Changing a nanobody against a Geobacter DUF3244 domain-containing protein

The surface this nanobody covers is a patch of strands and adjoining loops on its target, a DUF3244 domain-containing protein from Geobacter. All structures and outcomes here come from computation, with nothing measured by experiment.

Target sequence: MNTWIKWLPVFLLTIGLATGQAAMAATAWVSVPSTPDISGKVTITGGNLATGSQVTVQIVDPNGTATRQVETADNSGAIRVEFLPGMPGGYLVTVIDQGGNEIGKGSFGYSK

Starting nanobody: EVQLVESGGGLVQAGGSLRLSCVASGILTDNNILAWYRQPPGNERDWVATIYGDMTVYADSVKGRFTVSRDNAKNTLYLQMNSLEPEDTATYYCWDLGRKIWGQGTLVTVSS

Numbering runs sequentially along each chain and follows no antibody scheme. At the outset, the binder's CDR2 loop lies along target residues Lys105 to Phe108, and CDR3 meets the turn from Pro62 to Gly64. Binder residues Ile33, Tyr52 and Met55 gather around target Leu92, while framework Trp47 covers target Gly89, Gly90 and Gly109. Every change is made in the binder, and each mutant is compared with the parent sequence, the best design up to that point.

1. Problem: Ile33 in CDR1 rests on target Leu92, and Leu97 in CDR3 on the target's Pro62 to Gly64 turn. Describe the predicted binding consequence of Ile33Val with Leu97Phe. Solution: Decline. It is a large one, and the mutant cannot be placed reliably on the target. Valine may leave a gap, or phenylalanine may crowd the turn, but the effects cannot be separated.

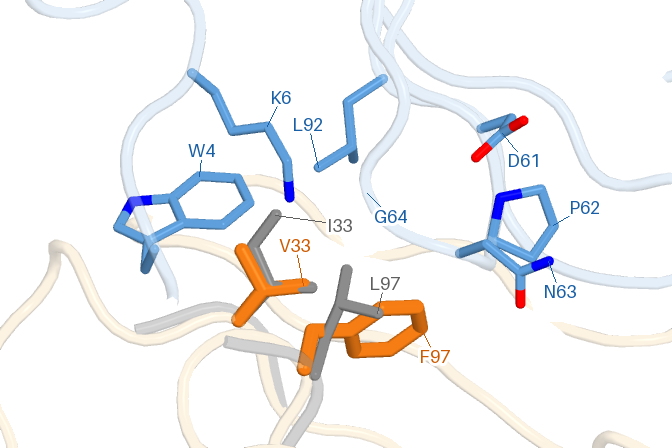
Leu97Phe and Ile33Val overlaid on the parent's pose near target Asp61 to Gly64 and Leu92, with old side chains gray, new ones orange and target residues blue. In every panel, a dashed line is a polar contact in that particular model; the discussion ignores those that don't recur across predictions.

2. Problem: Thr29 in CDR1 makes no lasting contact with the target. Would Thr29Val hurt the binder's predicted grip? Solution: No, it would improve it. Valine stays clear of the target too, so contacts do not explain the gain; swapping a hydroxyl for a methyl may subtly affect the loop. The change enters the parent sequence.

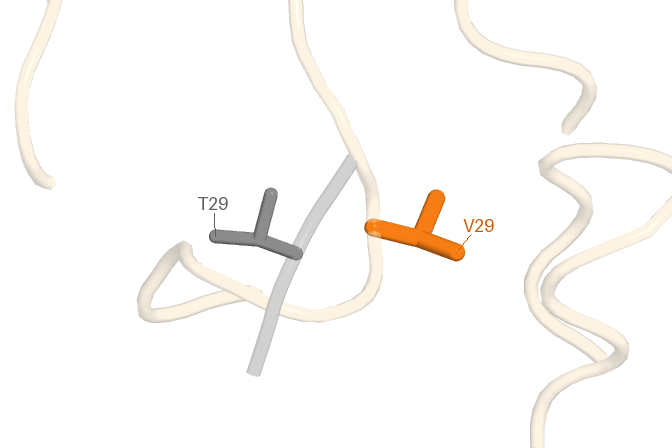
Thr29Val, with no target residue close enough to draw.

3. Problem: Thr50 in CDR2 grazes target Gly90, Leu97 lies against target Asn63 and Gly64, and Lys100 in CDR3 hydrogen-bonds to the Asn63 backbone. Would Thr50Pro, Leu97Phe and Lys100Arg make the binder better? Solution: Probably not; it looks far worse. No convincing complex emerges. Phe97 is again a suspect, though proline, which lacks a backbone NH, could also disrupt the binder's strand.

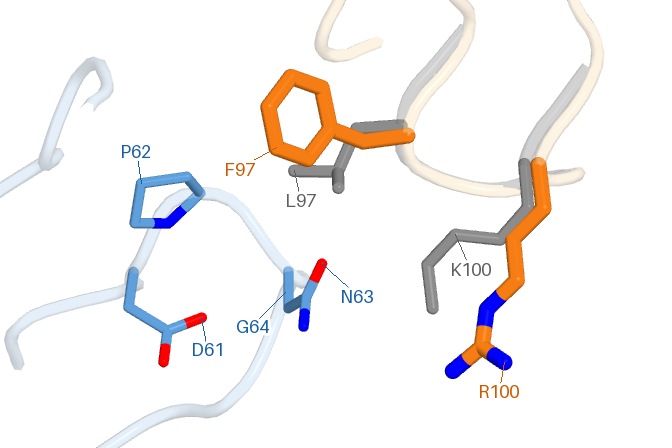
Leu97Phe and Lys100Arg overlaid on the parent's pose beside target Asp61 to Gly64.

4. Problem: Ile33 touches target Leu92, and Leu97 touches target Asn63 and Gly64. True or false: Ile33Leu with Leu97Ser would cost the binder some predicted binding. Solution: False; binding is retained in the model, and the parent stays. Leu33 still meets Leu92, while Ser97 only skims the turn. Binder Val57 gains target Gly90, but Met55 loses target Gly106 and Asp60 loses its backbone hydrogen bond to target Ser111. A large side chain at 97 seems dispensable.

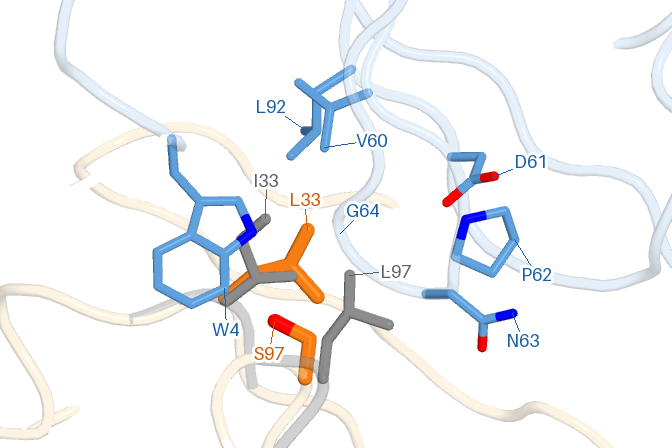
Leu97Ser and Ile33Leu near target Val60 to Gly64 and Leu92.

5. Problem: Ile33 sits against target Leu92. Determine whether predicted binding rises after Ile33Leu alone. Solution: No, it falls sharply. Leucine only brushes target Val60 and Leu92, and the bond from binder Asp60 to target Ser111 disappears. Isoleucine's branching near the backbone apparently fits better here. Since the same change is tolerated alongside Ser97, a smaller residue at 97 may give the binder room to adjust.

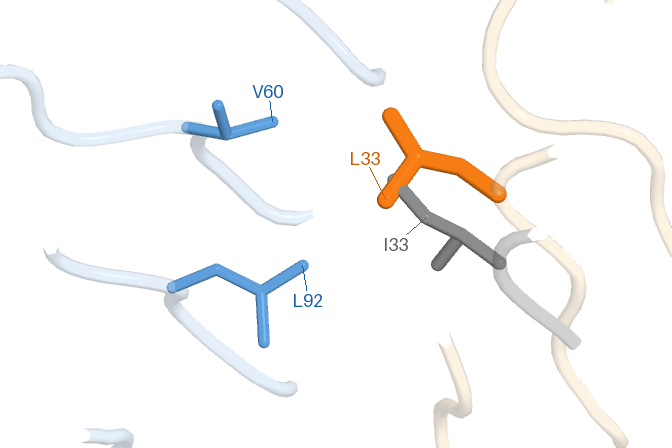
Ile33Leu beside target Val60 and Leu92.

6. Problem: Leu97 contacts target Asn63 and Gly64. Is the Leu97Ile mutant predicted to bind more tightly than the parent sequence? Solution: No, about as tightly, so the parent stays. Isoleucine keeps only Asn63, and binder Asp60 again releases target Ser111. Neither lost contact appears to matter much.

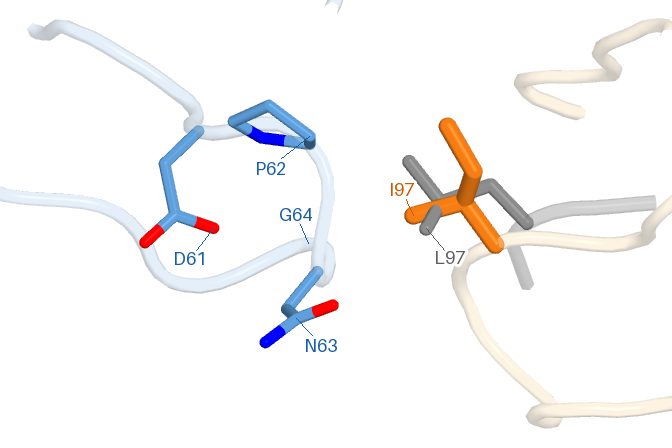
Leu97Ile beside target Asp61 to Gly64.

7. Problem: Val57 in CDR2 lies on target Ser107 and Phe108. Describe the predicted binding consequence of Val57Trp. Solution: Decline. The drop is steep, and the binder finds no dependable position. Tryptophan's broad, rigid rings are probably too much for the space against the target's strand.

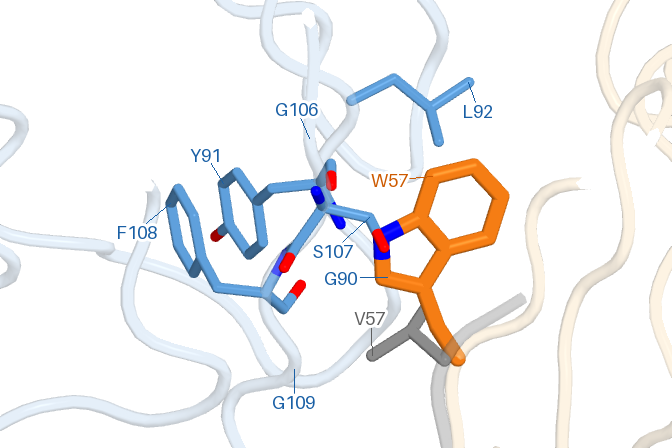
Val57Trp overlaid on the parent's pose near target Gly90 to Leu92 and Gly106 to Gly109.

8. Problem: In CDR2, Tyr52 touches target Leu92, Met55 spans target Leu92, Lys105 and Gly106, and Thr56 makes a backbone hydrogen bond to target Ser107. Would Tyr52Leu, Met55Thr and Thr56Tyr hurt the predicted grip? Solution: Yes, they would weaken it greatly, leaving the docking uncertain. Shrinking both residues over Leu92 may strip away hydrophobic cover, although no single change can be blamed.

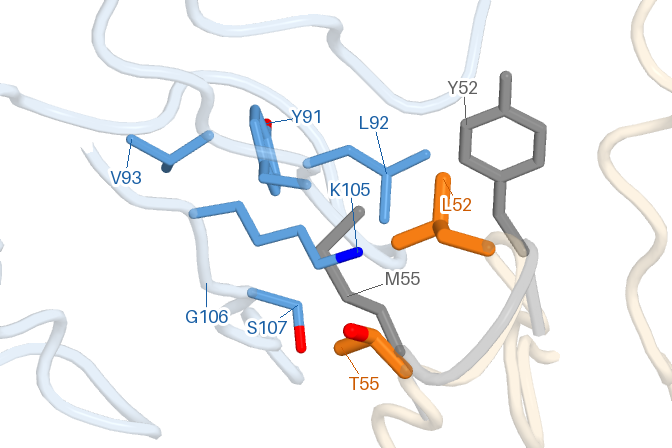
Met55Thr and Tyr52Leu overlaid on the parent's pose near target Leu92 and Lys105 to Ser107.

9. Problem: Leu97 leans on target Asn63 and Gly64. Would Leu97Asp make the binder better? Solution: Probably not; it looks worse. Aspartate hydrogen-bonds to the Gly64 backbone, while binder Trp47 and Val57 pick up target Tyr110 and Gly90 respectively. The cost of partly burying a negative charge, close to the target's own Asp61, may outweigh these additions.

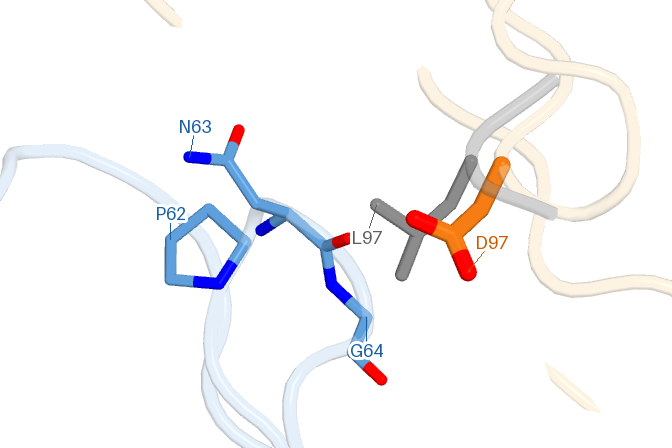
Leu97Asp beside target Pro62, Asn63 and Gly64.

10. Problem: Asp30 in CDR1 has no regular target partner, and Leu97 meets target Asn63 and Gly64. True or false: Asp30Ser with Leu97Ala would cost some predicted binding. Solution: False; it gains binding in the model. Ser30 stays off the target and Ala97 just skims the turn. Binder Trp95 now hydrogen-bonds to the target's Pro62 backbone, while Asp60 loses target Ser111. Alanine may let CDR3 settle closer, but removing the charge at 30 could also contribute. Both changes are carried forward.

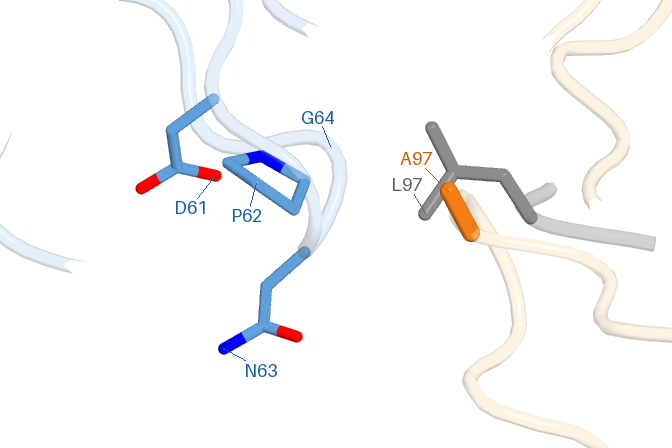
Leu97Ala beside target Asp61 to Gly64.

11. Problem: In CDR3, Trp95 bonds to the target's Pro62 backbone, Ala97 grazes the turn, and Lys100 lies against target Asn63 and bonds to its backbone. Determine whether predicted binding rises after Trp95Ile, Ala97Met and Lys100His. Solution: No, it falls a long way. Ile95 loses touch with the target, Met97 presses on Asn63, and His100 keeps the hydrogen bond without the packing. Binder Val57 gains target Gly90. Losing the ring at 95 and restoring bulk at 97 are both plausible causes.

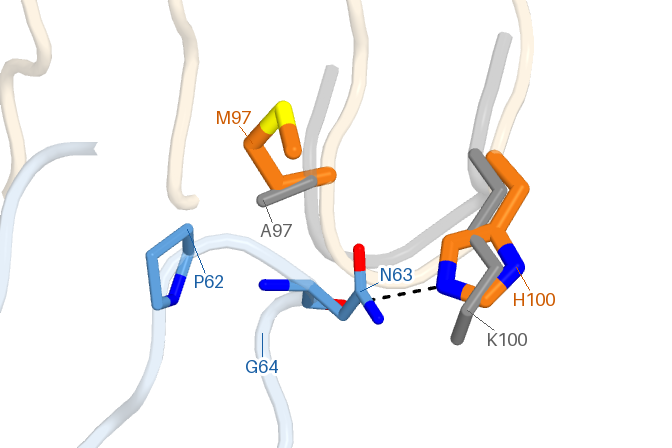
Ala97Met and Lys100His beside target Pro62, Asn63 and Gly64.

12. Problem: Asp54 in CDR2 forms a salt bridge with target Lys105, and Lys100 holds target Asn63. Is the mutant with Asp54Glu and Lys100Asn predicted to bind more tightly than the parent? Solution: No, much less tightly. Glutamate keeps the bridge, but Asn100 no longer reaches the target. Binder Trp95 trades its hydrogen bond for simple contact with target Pro62, and Val57 adds target Gly90. A looser CDR3 may be responsible, though the longer acid is not cleared.

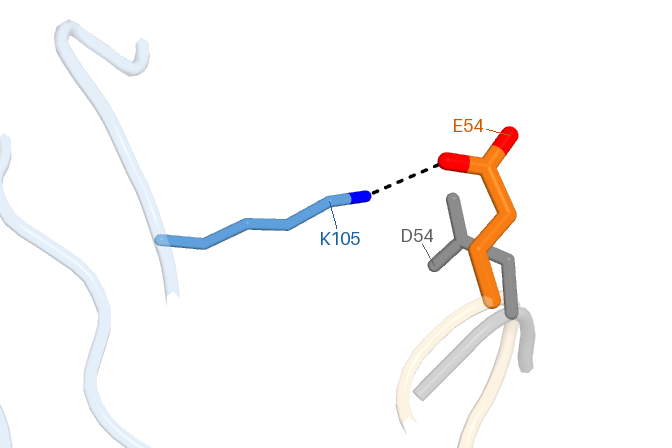
Asp54Glu beside target Lys105.

13. Problem: Trp95 hydrogen-bonds to the backbone of target Pro62. Describe the predicted binding consequence of Trp95Phe. Solution: None. The parent stays. Phenylalanine, lacking the ring NH, only brushes target Pro62 and Asn63, and binder Lys100 loses its bond to Asn63 as well. These hydrogen bonds thus seem dispensable, at least with an aromatic ring at 95.

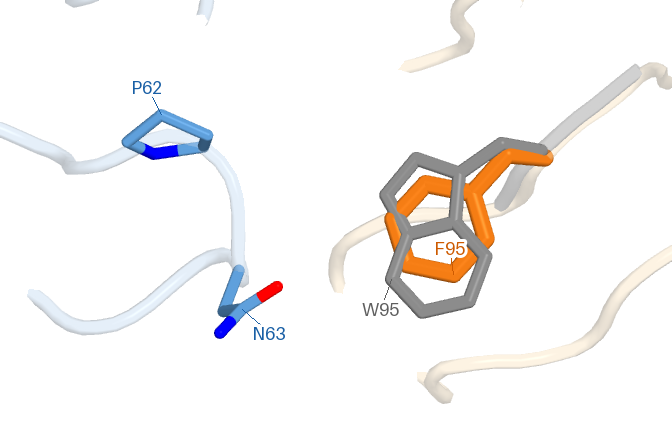
Trp95Phe beside target Pro62 and Asn63.

14. Problem: Asp54 pairs with target Lys105, while Gly98 in CDR3 has no stable target contact. Would Asp54Asn with Gly98Phe hurt the predicted grip? Solution: Yes, they would weaken it. The salt bridge becomes a hydrogen bond, and Phe98 finds no partner. The lost charge attraction is a likely cost, but replacing a flexible glycine could also strain CDR3.

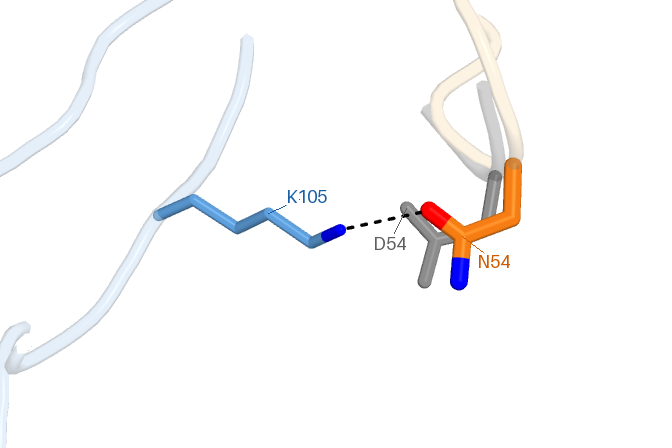
Asp54Asn beside target Lys105.

15. Problem: Tyr52 covers target Leu92, and Lys100 rests on and bonds to target Asn63. Would Tyr52Pro with Lys100Arg make the binder better? Solution: Probably not; it looks worse. Proline still touches Leu92, and arginine keeps the Asn63 contacts while adding a hydrogen bond to target Thr65. Binder Tyr37 and Thr50 bond to the backbones of target Pro88 and Gly90 respectively, but Thr56 loses its bond to target Ser107. Proline may distort CDR2 enough to outweigh the new bonds.

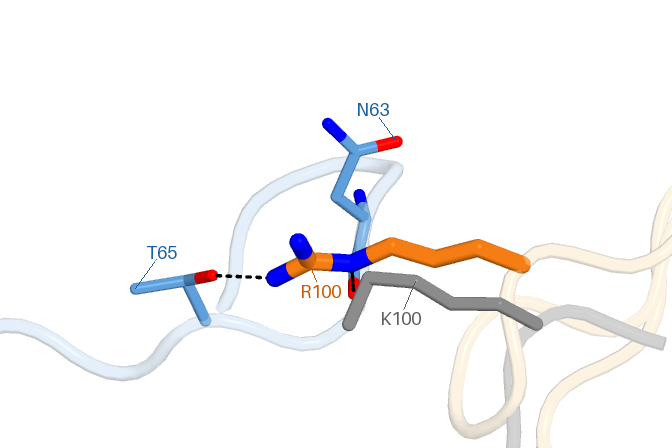
Lys100Arg beside target Asn63 and Thr65.

16. Problem: In CDR2, Thr50 lightly touches target Gly90, and Ala59 lightly touches target Ser111. True or false: Thr50Ile with Ala59Val would cost some predicted binding. Solution: True, much of it is lost, and the model offers no trustworthy arrangement of the two chains. Both changes add bulk where there may be little room, and either could be at fault.

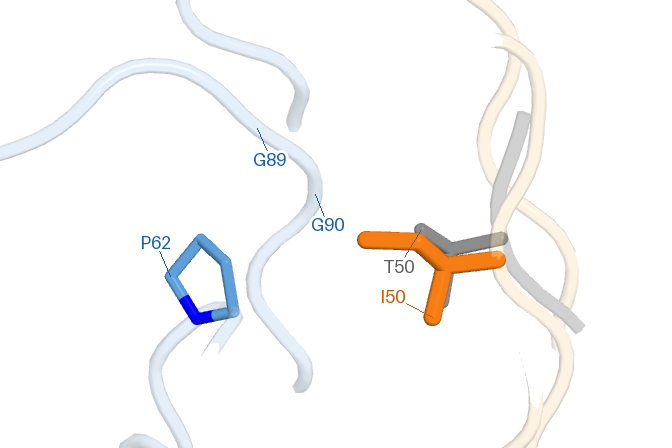
Thr50Ile near target Pro62, Gly89 and Gly90.

17. Problem: Asp54 bridges to target Lys105, Ala97 skims the target's turn, and Gly98 stays clear. Determine whether predicted binding rises after Asp54Glu, Ala97Asn and Gly98Leu. Solution: No, it falls. Asn97 hydrogen-bonds to the backbones of target Asp61, Pro62 and Gly64, and Leu98 grazes Gly64. Binder Asp60 regains target Ser111, but Glu54 loses the salt bridge and Thr56 its bond to target Ser107. Engagement at the turn may come at the expense of CDR2.

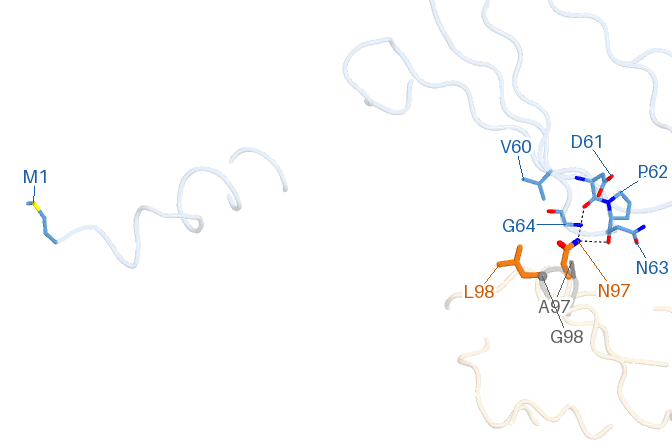
Ala97Asn and Gly98Leu near target Val60 to Gly64.

18. Problem: Asn32 in CDR1 and Gly53 in CDR2 make no persistent target contact, while Thr56 has a backbone hydrogen bond to target Ser107. Is the mutant with Asn32Ser, Gly53Lys and Thr56Ile predicted to bind more tightly than the parent? Solution: Yes, more tightly. Ser32 and Lys53 remain away from the target, and Ile56 merely brushes Ser107. The contacts do not account for the gain, which may reflect loop shape. All three changes join the parent sequence.

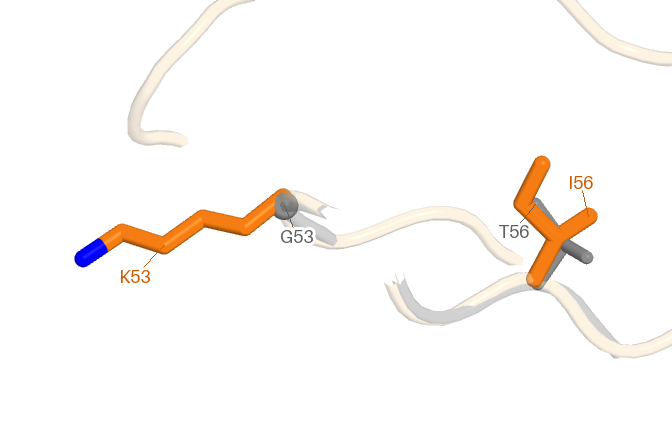
Thr56Ile and Gly53Lys, with no target residue near enough to show.

19. Problem: Val57 rests on target Ser107 and Phe108. Describe the predicted binding consequence of Val57Met. Solution: None. The parent stays. Methionine keeps both partners and adds target Gly90 and Gly109. Binder Trp47 gains target Tyr110, Thr50 settles onto Gly90, and Met55 exchanges target Lys105 for Ser107. A flexible chain apparently fits where tryptophan does not, yet the extra contact brings no clear benefit.

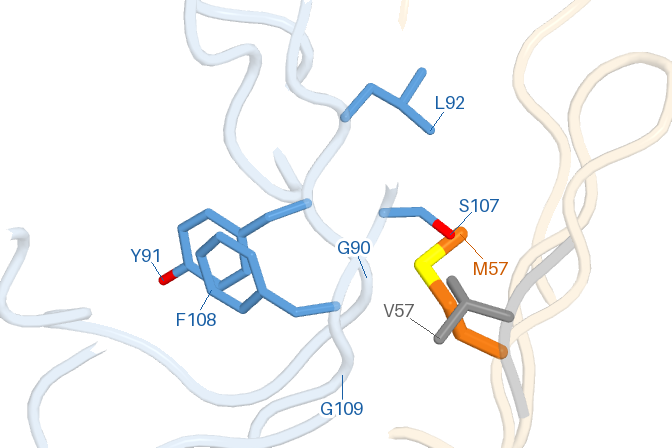
Val57Met near target Gly90 to Leu92 and Ser107 to Gly109.

The best design overall is mutant 18, which carries Thr29Val, Asp30Ser, Asn32Ser, Gly53Lys, Thr56Ile and Leu97Ala. It is predicted to bind far better than the starting nanobody, with a confidently modelled interface.

Final nanobody: EVQLVESGGGLVQAGGSLRLSCVASGILVSNSILAWYRQPPGNERDWVATIYKDMIVYADSVKGRFTVSRDNAKNTLYLQMNSLEPEDTATYYCWDAGRKIWGQGTLVTVSS

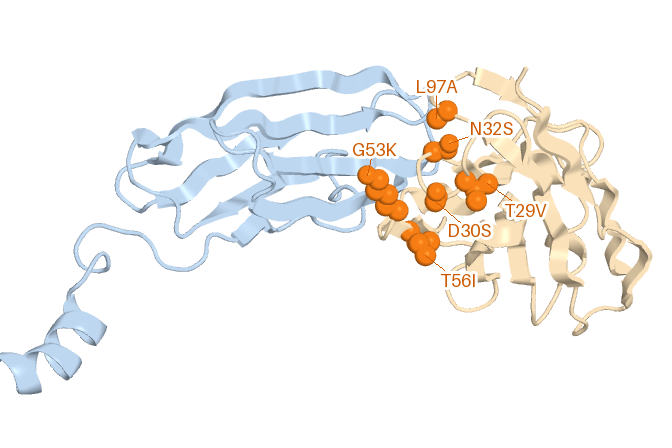
The whole final complex, with the target pale blue, the binder pale orange and side chains that differ from the start as orange spheres.

What this target wants, as far as the predictions go, is a close hydrophobic fit over its strands with polar contacts around the edges. They favor keeping binder Ile33, Tyr52 and Met55 around target Leu92, and a modest or flexible hydrophobic residue, valine or methionine, at 57 against target Ser107 and Phe108. Binder Trp47 covers the target's glycines, and Asp54 and Glu44 form salt bridges with target Lys105 and Lys112 respectively, although Trp47 and Glu44 are never varied. At the target's Pro62 to Gly64 turn, the predictions favor an aromatic residue at binder position 95, a small uncharged one at 97 and the original lysine at 100.

The predictions argue against tryptophan at 57, aspartate at 97, and leucine at 33 while Leu97 remains. Phenylalanine at 97, proline at 50 or 52, added bulk at 50, 59 or 98, and replacements for Asp54 also fare poorly, though only in combination with other changes. Extra contacts are an unreliable guide here: the changes carried forward all leave residues with little or no direct contact with the target.